Q: What is the target?

A: A BLUF domain-containing protein from Cytophagales. The sequence shown may be just one domain of it.

Q: And the site?

A: A surface of helices, strands and loops, mixing acidic side chains with nonpolar patches. Structures and binding effects here are all model predictions, and experiments might disagree.

Q: The target sequence is: MESCIVYFSRAIEPFEIGPLLAQSQRNNTRWGITGVTLYVRGSVVQVLEGEDQVLRALYQRIEADPRHHQVEHILTRPITQRLFSTWSMGYETISDSQLEEIHTAGALSEDESTFGEEPLVLRIIRTFYEANRHNQMPSLSY

The starting antibody Fv is: VH: EVKLQESGGGLVQPGGSLKLSCATSGFTFSKYRMYWVRQTPEKRLEWVAYITNNEYSIYYPDTVKGRFTISRDNAKNTLYLQMSRLKSEDTAMYYCARFNGRSLSYYWGQGTTVTVSS VL: DIVLTQSPSSLSASLGDTITITCHASQNVLSLLSWYQQKPGNIPKLLIYKASNLHTGVPSRFSGSGSGTGFTLTISSLQPEDIATYYCQQLFSKPKTFGGGTKLEIK

Predicted starting complex, target first:
């Protein structure tokens, strides 16, 4: 059974996203996990997708990781289709206002995350990831 | 109709142990994260623990961490709180709770009283 | 954990008065703050959500304002049934902590 997990955390300063991201990308590929990370000024929003028992083990390891602080579980839900299947770990920076919207949606979605339709927080995260990724694509086009 | 019923409270000496239970009905228990909240004699409301529907995340404030254990049995629709090494500061009415995202409020039980006194 | 500090801790007022209760958050909680009323012998009841939105069935003499770290609950035209303890609660970050409470008495 595949699942999706959303969590928030703060990176412990001093913080280098590059080494952490590279490690996550290697481990995720090995474990069949996909997902994205959104980042602004130490605040991390992460979505992970994969087999449920693998995600559970990974999340427990994340909570114990000394590079993360104030880890806050937002939701876990079963999935039949992945949203970020092409990335072992996508990465984008977001604005403070985008982080505010994600936090608000997370608070509202917490108690309804196990029902029917795609939770609002996931829809917002996907929207902001895609929007910010497209803003970077003109600099990468050849 | 959502119903939450706490039990297992009582009088206990400092250093003692109690296990609280919360029987639930009127909702699909296995889909909801659950909470324990206590209200002290001074009327302060304090979170004691929460546990997610699939136990991915369990939280304790520092005041009870290492002494209290939240657990759940989804087959029996029951939430538990194992309390150990009880202190006089743990004297309170203990409620189990479920958040209602539509009303942005909690469904509460009627509570069970824990008194820690020599 | 986010600390919410309520002021005053207790308050005595006359029928018909307008009173205010404040709640200060130790960090920015946006507008994700609720107010509750707890009458003696009862569980807390929601009054205000998202800082300023009146919950269904709550009299319009209750109002809320604020954002970020500073929030206010106002009760106008104080009634006998308003004898209660009032709590703020932040919904921004877990644990969703409560303020210490404000006990309201009628002279």
């Amino acid at each position: 059974m595949e699942s999706c997990i959303v969590y928030f955390s703060r990176a412990i300063e001093p913080f280098e996203i590059g080494p952490l991201l590279a490690q996550s990308q290697r481990n995720n590929t090995r474990w069949g996990i996909t997902g994205v990370t959104l980042y602004v000024r130490g605040s991390v929003v992460q979505v992970l997708e994969g087999e449920d028992q693998v995600l559970r083990a990974l999340y427990q390891r994340i909570e114990a990781d000394p590079r993360h602080h104030q880890v806050e579980h937002i939701l876990t839900r079963p999935i039949t289709q992945r949203l970020f299947s092409t990335w072992s770990m996508g990465y984008e920076t977001i604005s403070d206002s985008q982080l505010e919207e994600i936090h608000t949606a997370g608070a509202l979605s917490e108690d309804e995350s196990t029902f029917g339709e795609e939770p609002l927080v996931l829809r917002i995260i996907r929207t902001f990831y895609e929007a910010n990724r497209h803003n970077q694509m003109p600099s990468l086009s050849y | 109709e959502v119903k939450l019923q706490e039990s297992g409270g009582g009088l206990v000496q400092p250093g003692g142990s109690l296990k609280l239970s919360c029987a639930t009905s009127g909702f699909t228990f296995s889909k909801y994260r659950m909470y324990w909240v206590r209200q002290t004699p001074e009327k302060r409301l304090e979170w004691v623990a929460y546990i997610t529907n699939n136990e991915y995340s369990i939280y304790y404030p520092d005041t009870v961490k290492g002494r209290f254990t939240i657990s759940r049995d989804n087959a029996k629709n029951t939430l538990y709180l194992q309390m150990s090494r009880l202190k006089s500061e743990d004297t309170a009415m203990y409620y189990c709770a479920r958040f209602n995202g539509r009303s942005l409020s909690y469904y509460w039980g009627q509570g069970t009283t824990v008194t820690v006194s020599s | 954990d986010i600390v919410l500090t309520q002021s005053p801790s207790s308050l005595s007022a006359s029928l018909g008065d307008t009173i205010t209760i404040t709640c200060h958050a130790s960090q920015n909680v946006l507008s994700l703050l609720s107010w509750y009323q707890q009458k003696p012998g009862n569980i807390p009841k929601l009054l205000i959500y998202k800082a300023s939105n009146l919950h269904t069935g709550v009299p319009s003499r209750f109002s809320g304002s604020g954002s970020g770290t500073g929030f206010t609950l106002t009760i106008s035209s104080l009634q006998p049934e308003d004898i209660a303890t009032y709590y703020c609660q932040q919904l921004f970050s877990k644990p969703k902590t409560f303020g210490g409470g404000t006990k309201l008495e009628i002279k």

How are residues named?

A: Numbering runs sequentially along each chain, not by an antibody scheme. Binder residues are marked heavy-chain or light-chain, and unmarked ones belong to the target. Each mutant is built on, and compared with, the best design so far, the incumbent.

Q: Light-chain L30, in CDR-L1, rests against E100 and H103. I only want swaps predicted to improve binding. Does L30→M qualify?

A: It doesn't; predicted binding is flat, so the starting design stays. Methionine keeps E100 and exchanges H103 for L99, apparently an even trade between similar nonpolar side chains.

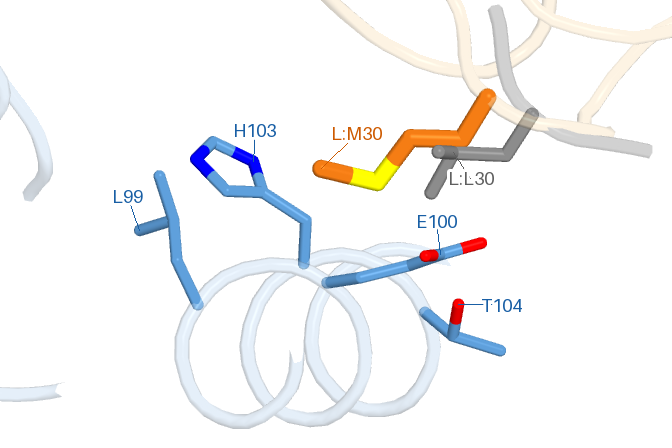
Light-chain L30→M beside L99, E100 and H103, with the old side chain gray, the new one orange and target residues blue. Only one of the repeated predictions is pictured each time, with dashes for its possible hydrogen bonds; a bond that most other predictions lack is treated as absent in the text.

Q: Heavy-chain F99, in CDR-H3, lies against D111. Would F99→H be a step backward?

A: No, a predicted step forward, and it becomes the incumbent. Histidine touches A107 and E110 and hydrogen-bonds to the A107 backbone. This acidic stretch may be a poor home for a bulky, greasy ring.

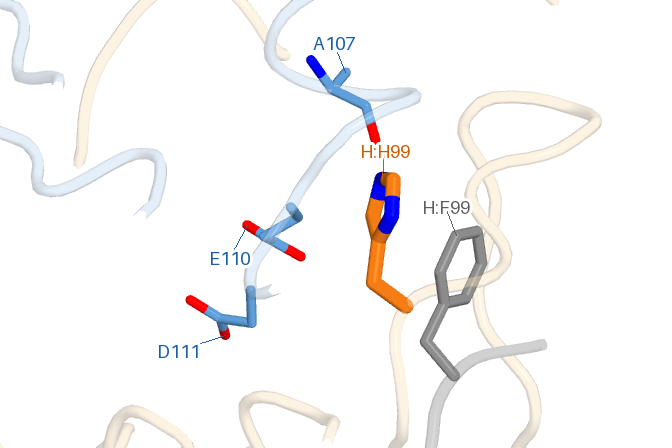
Heavy-chain F99→H with A107, E110 and D111.

Q: Heavy-chain Y56, in CDR-H2, hydrogen-bonds to D52 and contacts R56 and T76. Heavy-chain R102, in CDR-H3, grazes L108. Judge Y56→L + R102→S: does binding drop?

A: No, it holds steady in the model, and the pair is set aside. Leucine lies along R56, Y59 and Q60, while serine still grazes L108. The new packing may just offset the lost hydrogen bond.

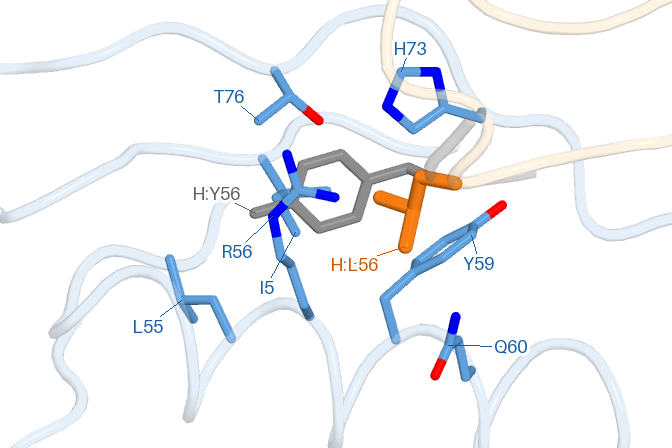
Heavy-chain Y56→L near R56, Y59, Q60 and T76.

Q: Light-chain L32, in CDR-L1, leans on H103. Does L32→M qualify as an improvement?

A: It doesn't; predicted binding falls sharply, and the model finds no convincing placement for the antibody. Leucine's compact, branched shape may matter against this helix.

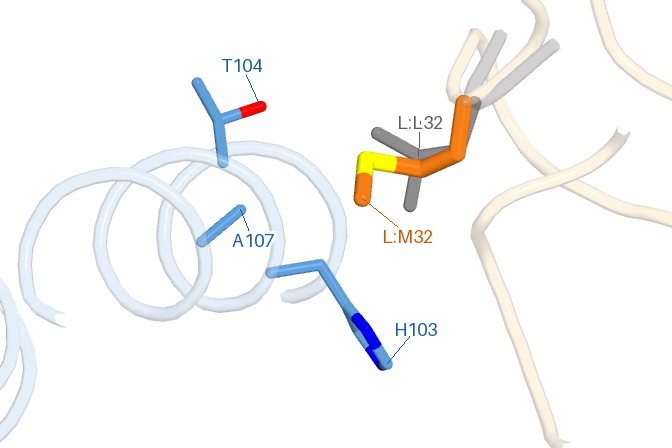
Light-chain L32→M with H103, T104 and A107.

Q: Heavy-chain N54, in CDR-H2, only brushes R56 and T76, and heavy-chain L104, in CDR-H3, sits on A107. Would N54→D + L104→R set us back?

A: Yes, predicted binding is far worse, with no reliable arrangement of the complex. Arginine may suit that nonpolar patch badly, but the pair cannot show which swap is responsible.

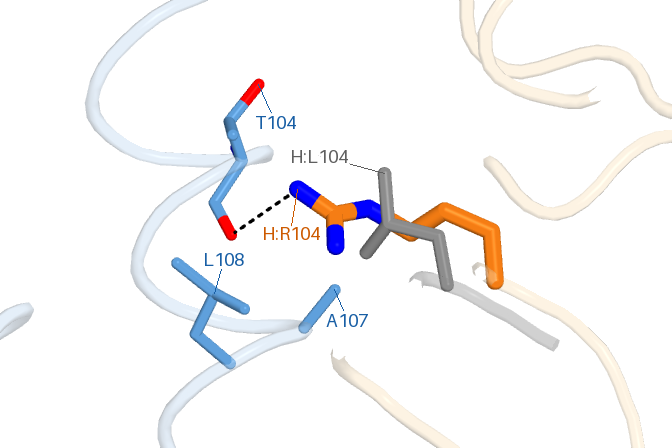
Heavy-chain L104→R with T104, A107 and L108.

Q: Take heavy-chain N54→Y alone, replacing that light touch on R56 and T76. Does binding drop?

A: Yes, steeply in the prediction, and the antibody has no dependable pose. The asparagine's slight contacts don't explain so large a loss.

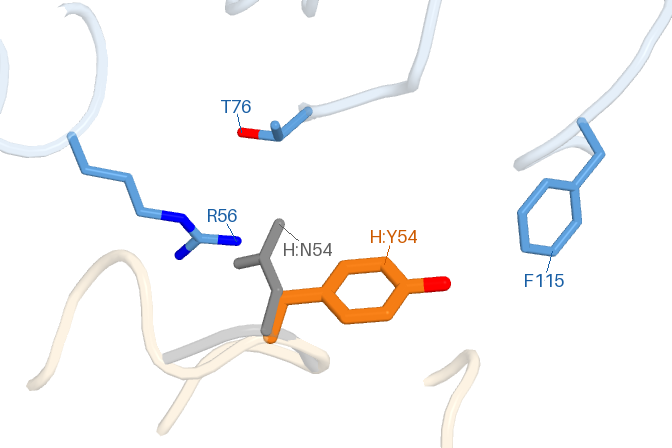
Heavy-chain N54→Y near R56, T76 and F115.

Q: Heavy-chain H99 contacts A107 and E110 and bonds to the A107 backbone. Does H99→A make the cut?

A: It doesn't; computed binding is level, so histidine stays. Alanine hardly reaches E110 and D111 yet does about as well. The earlier gain may therefore owe more to removing phenylalanine than to histidine's hydrogen bond.

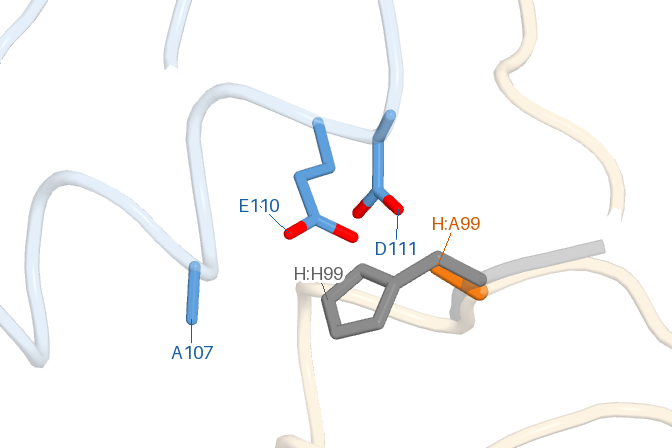
Heavy-chain H99→A with A107, E110 and D111.

Q: Heavy-chain G101, in CDR-H3, makes only faint contact with A107 and L108. Would G101→R be a step backward?

A: No, the model calls it a step forward, making this the incumbent. Arginine hydrogen-bonds to the backbone of E110 and D111, and heavy-chain N53 gains a bond to D111. A long, positive hydrogen-bond donor plausibly suits this acidic loop.

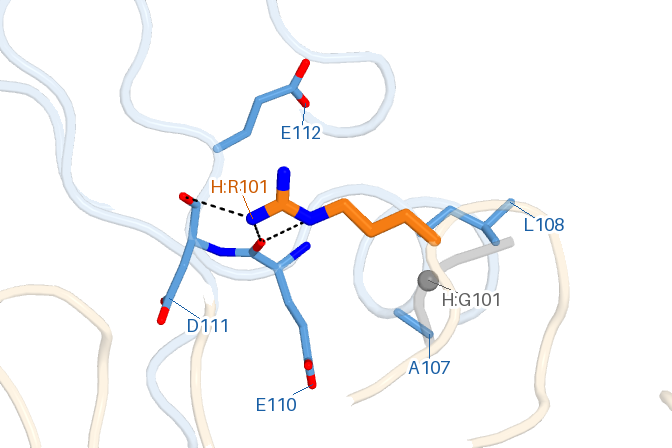
Heavy-chain G101→R with E110, D111 and E112.

Q: Heavy-chain L104 now rests on L108. Judge L104→H: does binding fall?

A: Yes, predicted binding plunges, leaving no trustworthy pose. Both mutants that put a polar group here fare badly, suggesting that this patch prefers an aliphatic partner.

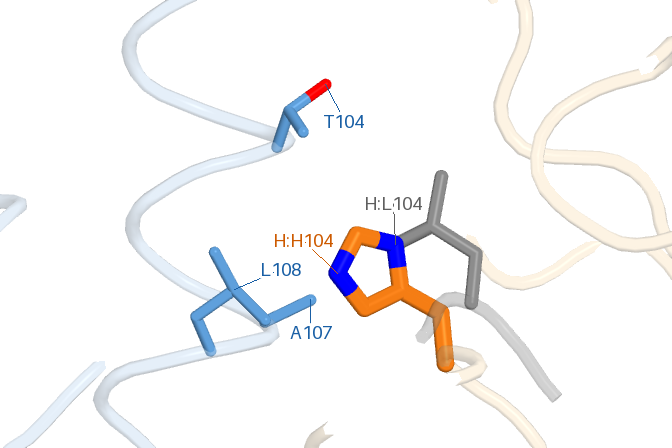
Heavy-chain L104→H beside T104, A107 and L108.

Q: Light-chain K96, in CDR-L3, forms a salt bridge with E72. Does K96→L earn a place?

A: It doesn't; expected binding goes far down, and the model cannot place the antibody with confidence. Leucine probably leaves E72 near the interface without its countercharge.

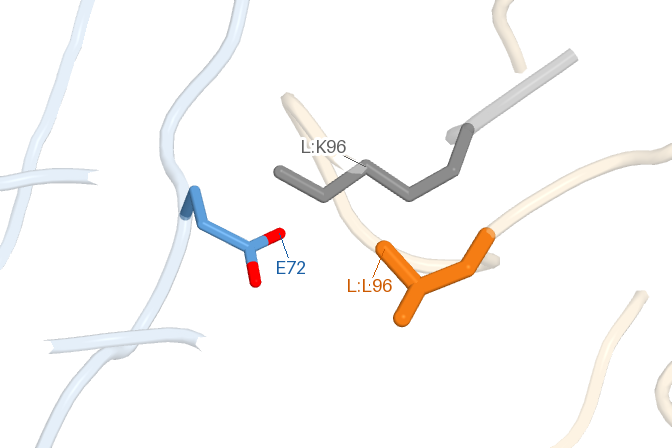
Light-chain K96→L with E72.

Q: Heavy-chain Y56 now contacts I5, R56, Y59, H73 and T76 and bonds to the backbone of L55 and R56. Heavy-chain R102 still skims L108. Would Y56→L + R102→S be a setback on this incumbent?

A: No, a predicted advance, and both swaps carry forward. Leucine again lies along R56, Y59 and Q60, serine has no lasting target contact, and heavy-chain S57 gains a hydrogen bond to E63. Perhaps the arginine at heavy-chain 101 makes its neighbor's charge dispensable. Neither swap can be credited alone, but the pair's value evidently depends on its background.

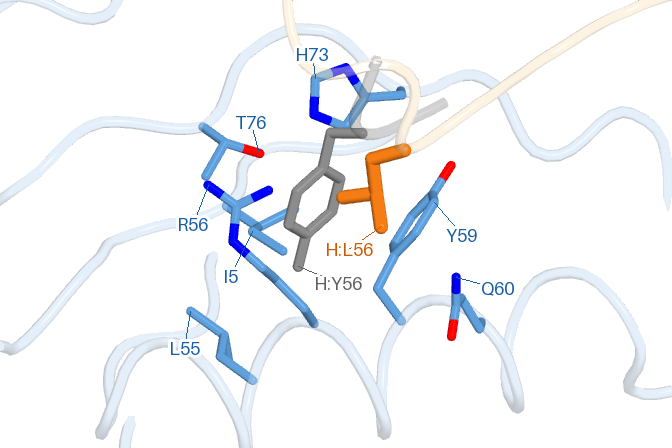
Heavy-chain Y56→L near I5, R56, Y59, Q60 and H73.

Q: Heavy-chain N54 still only brushes R56 and T76. Judge N54→V: does binding drop?

A: Yes, heavily, by prediction. Valine skims T76, E112 and S113. Heavy-chain R33 loses a hydrogen bond to H73, and heavy-chain R101 loses one to the D111 backbone, hinting at a wider disturbance.

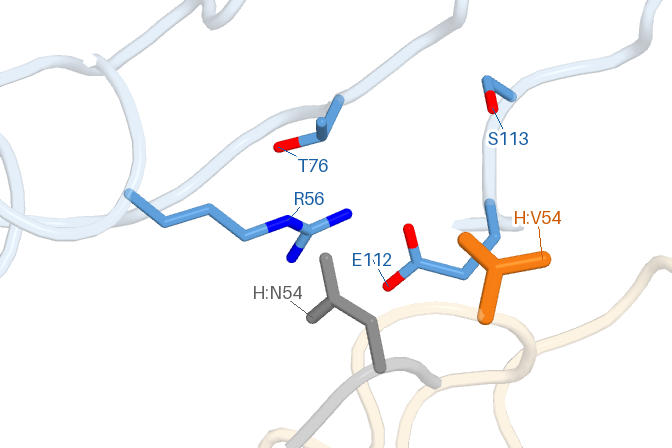
Heavy-chain N54→V with R56, T76, E112 and S113.

Q: Does heavy-chain N54→S, at that same spot near R56 and T76, qualify?

A: It doesn't; modelled binding is much weaker. Serine scarcely meets R56, heavy-chain R33 loses its salt bridge to E110, and heavy-chain R101 loses its bond to that residue's backbone. With large, branched and small replacements all losing, asparagine may be holding CDR-H2 in shape.

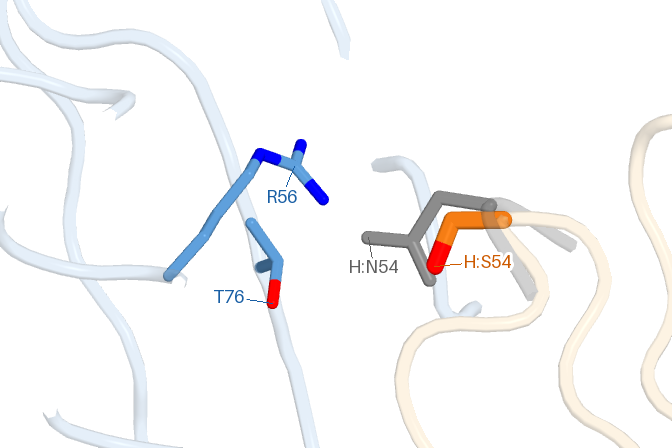
Heavy-chain N54→S with R56 and T76.

Q: Light-chain S93, in CDR-L3, lies just within reach of Q70 and E72. Would S93→L be a step backward?

A: No, a step forward in predicted binding, and it is the new incumbent. Leucine settles against R10 and Q70, probably covering the carbon stems of side chains that serine is too short to pack against.

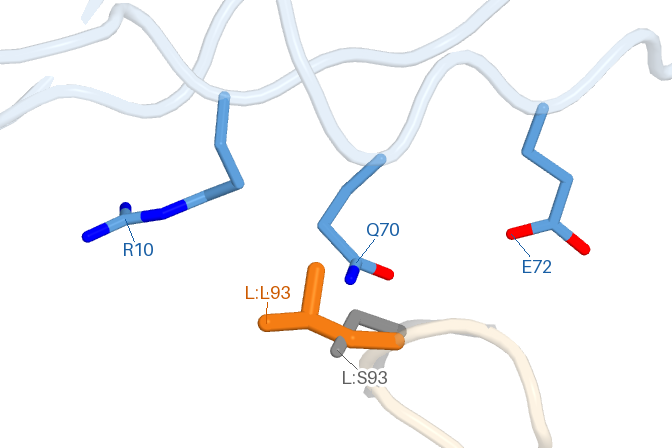
Light-chain S93→L with R10, Q70 and E72.

Q: Heavy-chain N53, in CDR-H2, nestles against D111 and hydrogen-bonds to it and to S113. Judge N53→D: does binding drop?

A: Yes, the model has it dropping. Aspartate keeps only a faint touch on S113, and heavy-chain R101 loses its bond to the D111 backbone. Replacing an amide donor with a negative charge likely repels this acidic loop.

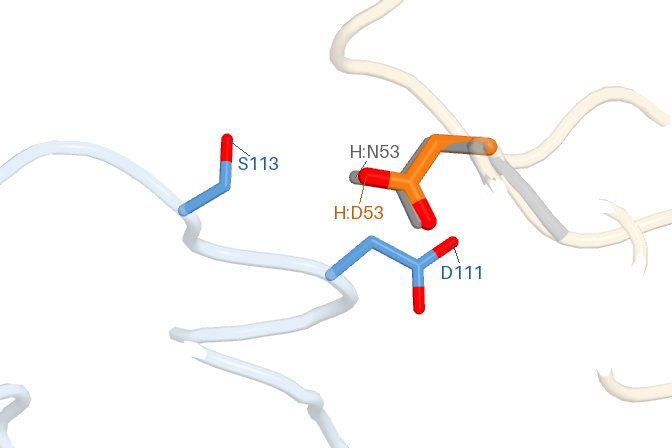
Heavy-chain N53→D with D111 and S113.

Q: Heavy-chain N53 holds D111 and S113, while light-chain L32 contacts E100 and H103. Does N53→H + L32→N qualify?

A: It doesn't; predicted binding goes far down, with no credible pose. Each position has already suffered from a different swap, so either or both could be to blame.

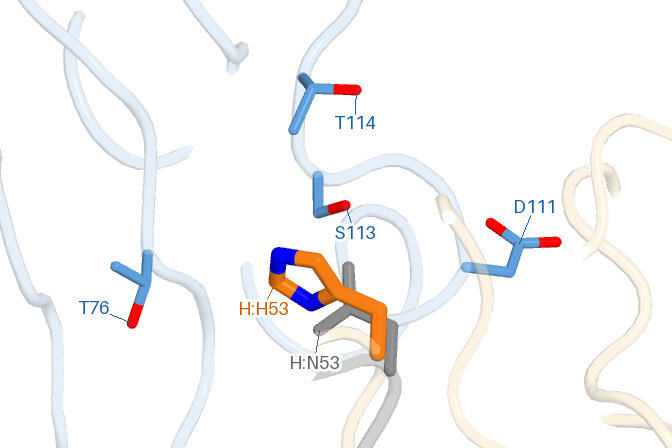
Heavy-chain N53→H near D111, S113 and T114.

Q: Light-chain S31, in CDR-L1, hydrogen-bonds to E100 through both backbone and side chain. Would S31→Y be a step backward?

A: Yes, a large one in the prediction. Tyrosine presses against E100 without those bonds, and heavy-chain R101 loses its bond to the D111 backbone. New packing elsewhere does not compensate, suggesting that this spot favors a small donor.

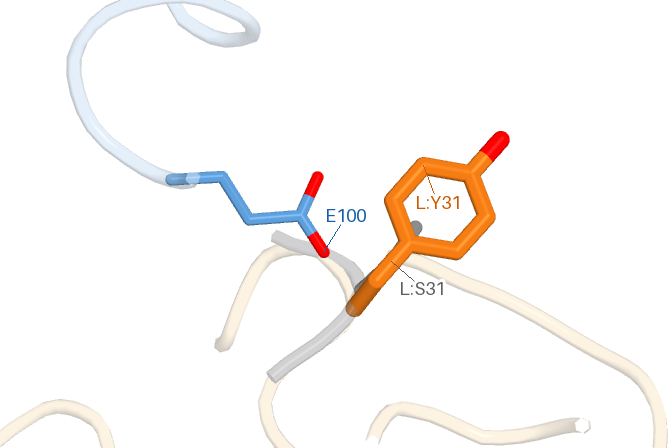
Light-chain S31→Y with E100.

Q: Which design comes out best?

A: The one carrying heavy-chain Y56→L + F99→H + G101→R + R102→S and light-chain S93→L. It is predicted to bind far better than the start, with a confidently modelled interface.

Its sequence is: VH: EVKLQESGGGLVQPGGSLKLSCATSGFTFSKYRMYWVRQTPEKRLEWVAYITNNELSIYYPDTVKGRFTISRDNAKNTLYLQMSRLKSEDTAMYYCARHNRSSLSYYWGQGTTVTVSS VL: DIVLTQSPSSLSASLGDTITITCHASQNVLSLLSWYQQKPGNIPKLLIYKASNLHTGVPSRFSGSGSGTGFTLTISSLQPEDIATYYCQQLFLKPKTFGGGTKLEIK

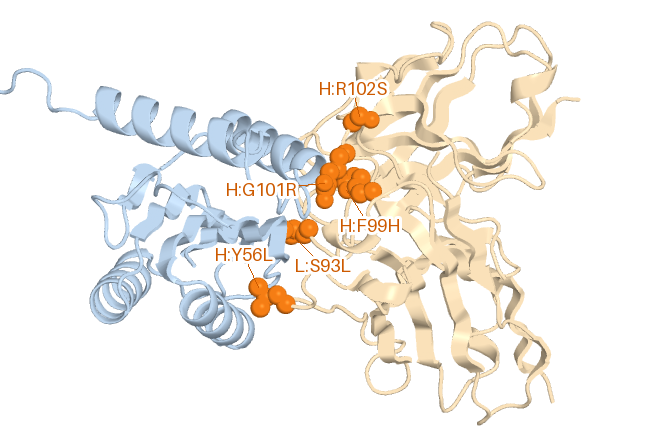
The whole final complex, target pale blue and binder pale orange, with side chains that differ from the start as orange spheres.

Q: So what does this target want from a binder?

A: The predictions favor hydrogen-bond donors and positive charge around E110 and D111, supplied by heavy-chain R33, Y35, N53 and R101. Nearby, heavy-chain 99 does about equally well as histidine or alanine. E72 wants the charge of light-chain K96, and E100 the small hydroxyl of light-chain S31.

Leucines suit the packing sites: light-chain 32 on H103, heavy-chain 104 on T104 and L108, and light-chain 93 on R10 and Q70. Heavy-chain 56 also takes leucine, along R56, Y59 and Q60, though the gain appears only with heavy-chain R101 and S102 present. Light-chain 30 accepts leucine or methionine.

The predictions argue against negative charge facing D111, a polar residue at heavy-chain 104, bulk at light-chain 31, methionine at light-chain 32 and removing the charge at light-chain 96. They also favor keeping heavy-chain N54, however little of the target it touches.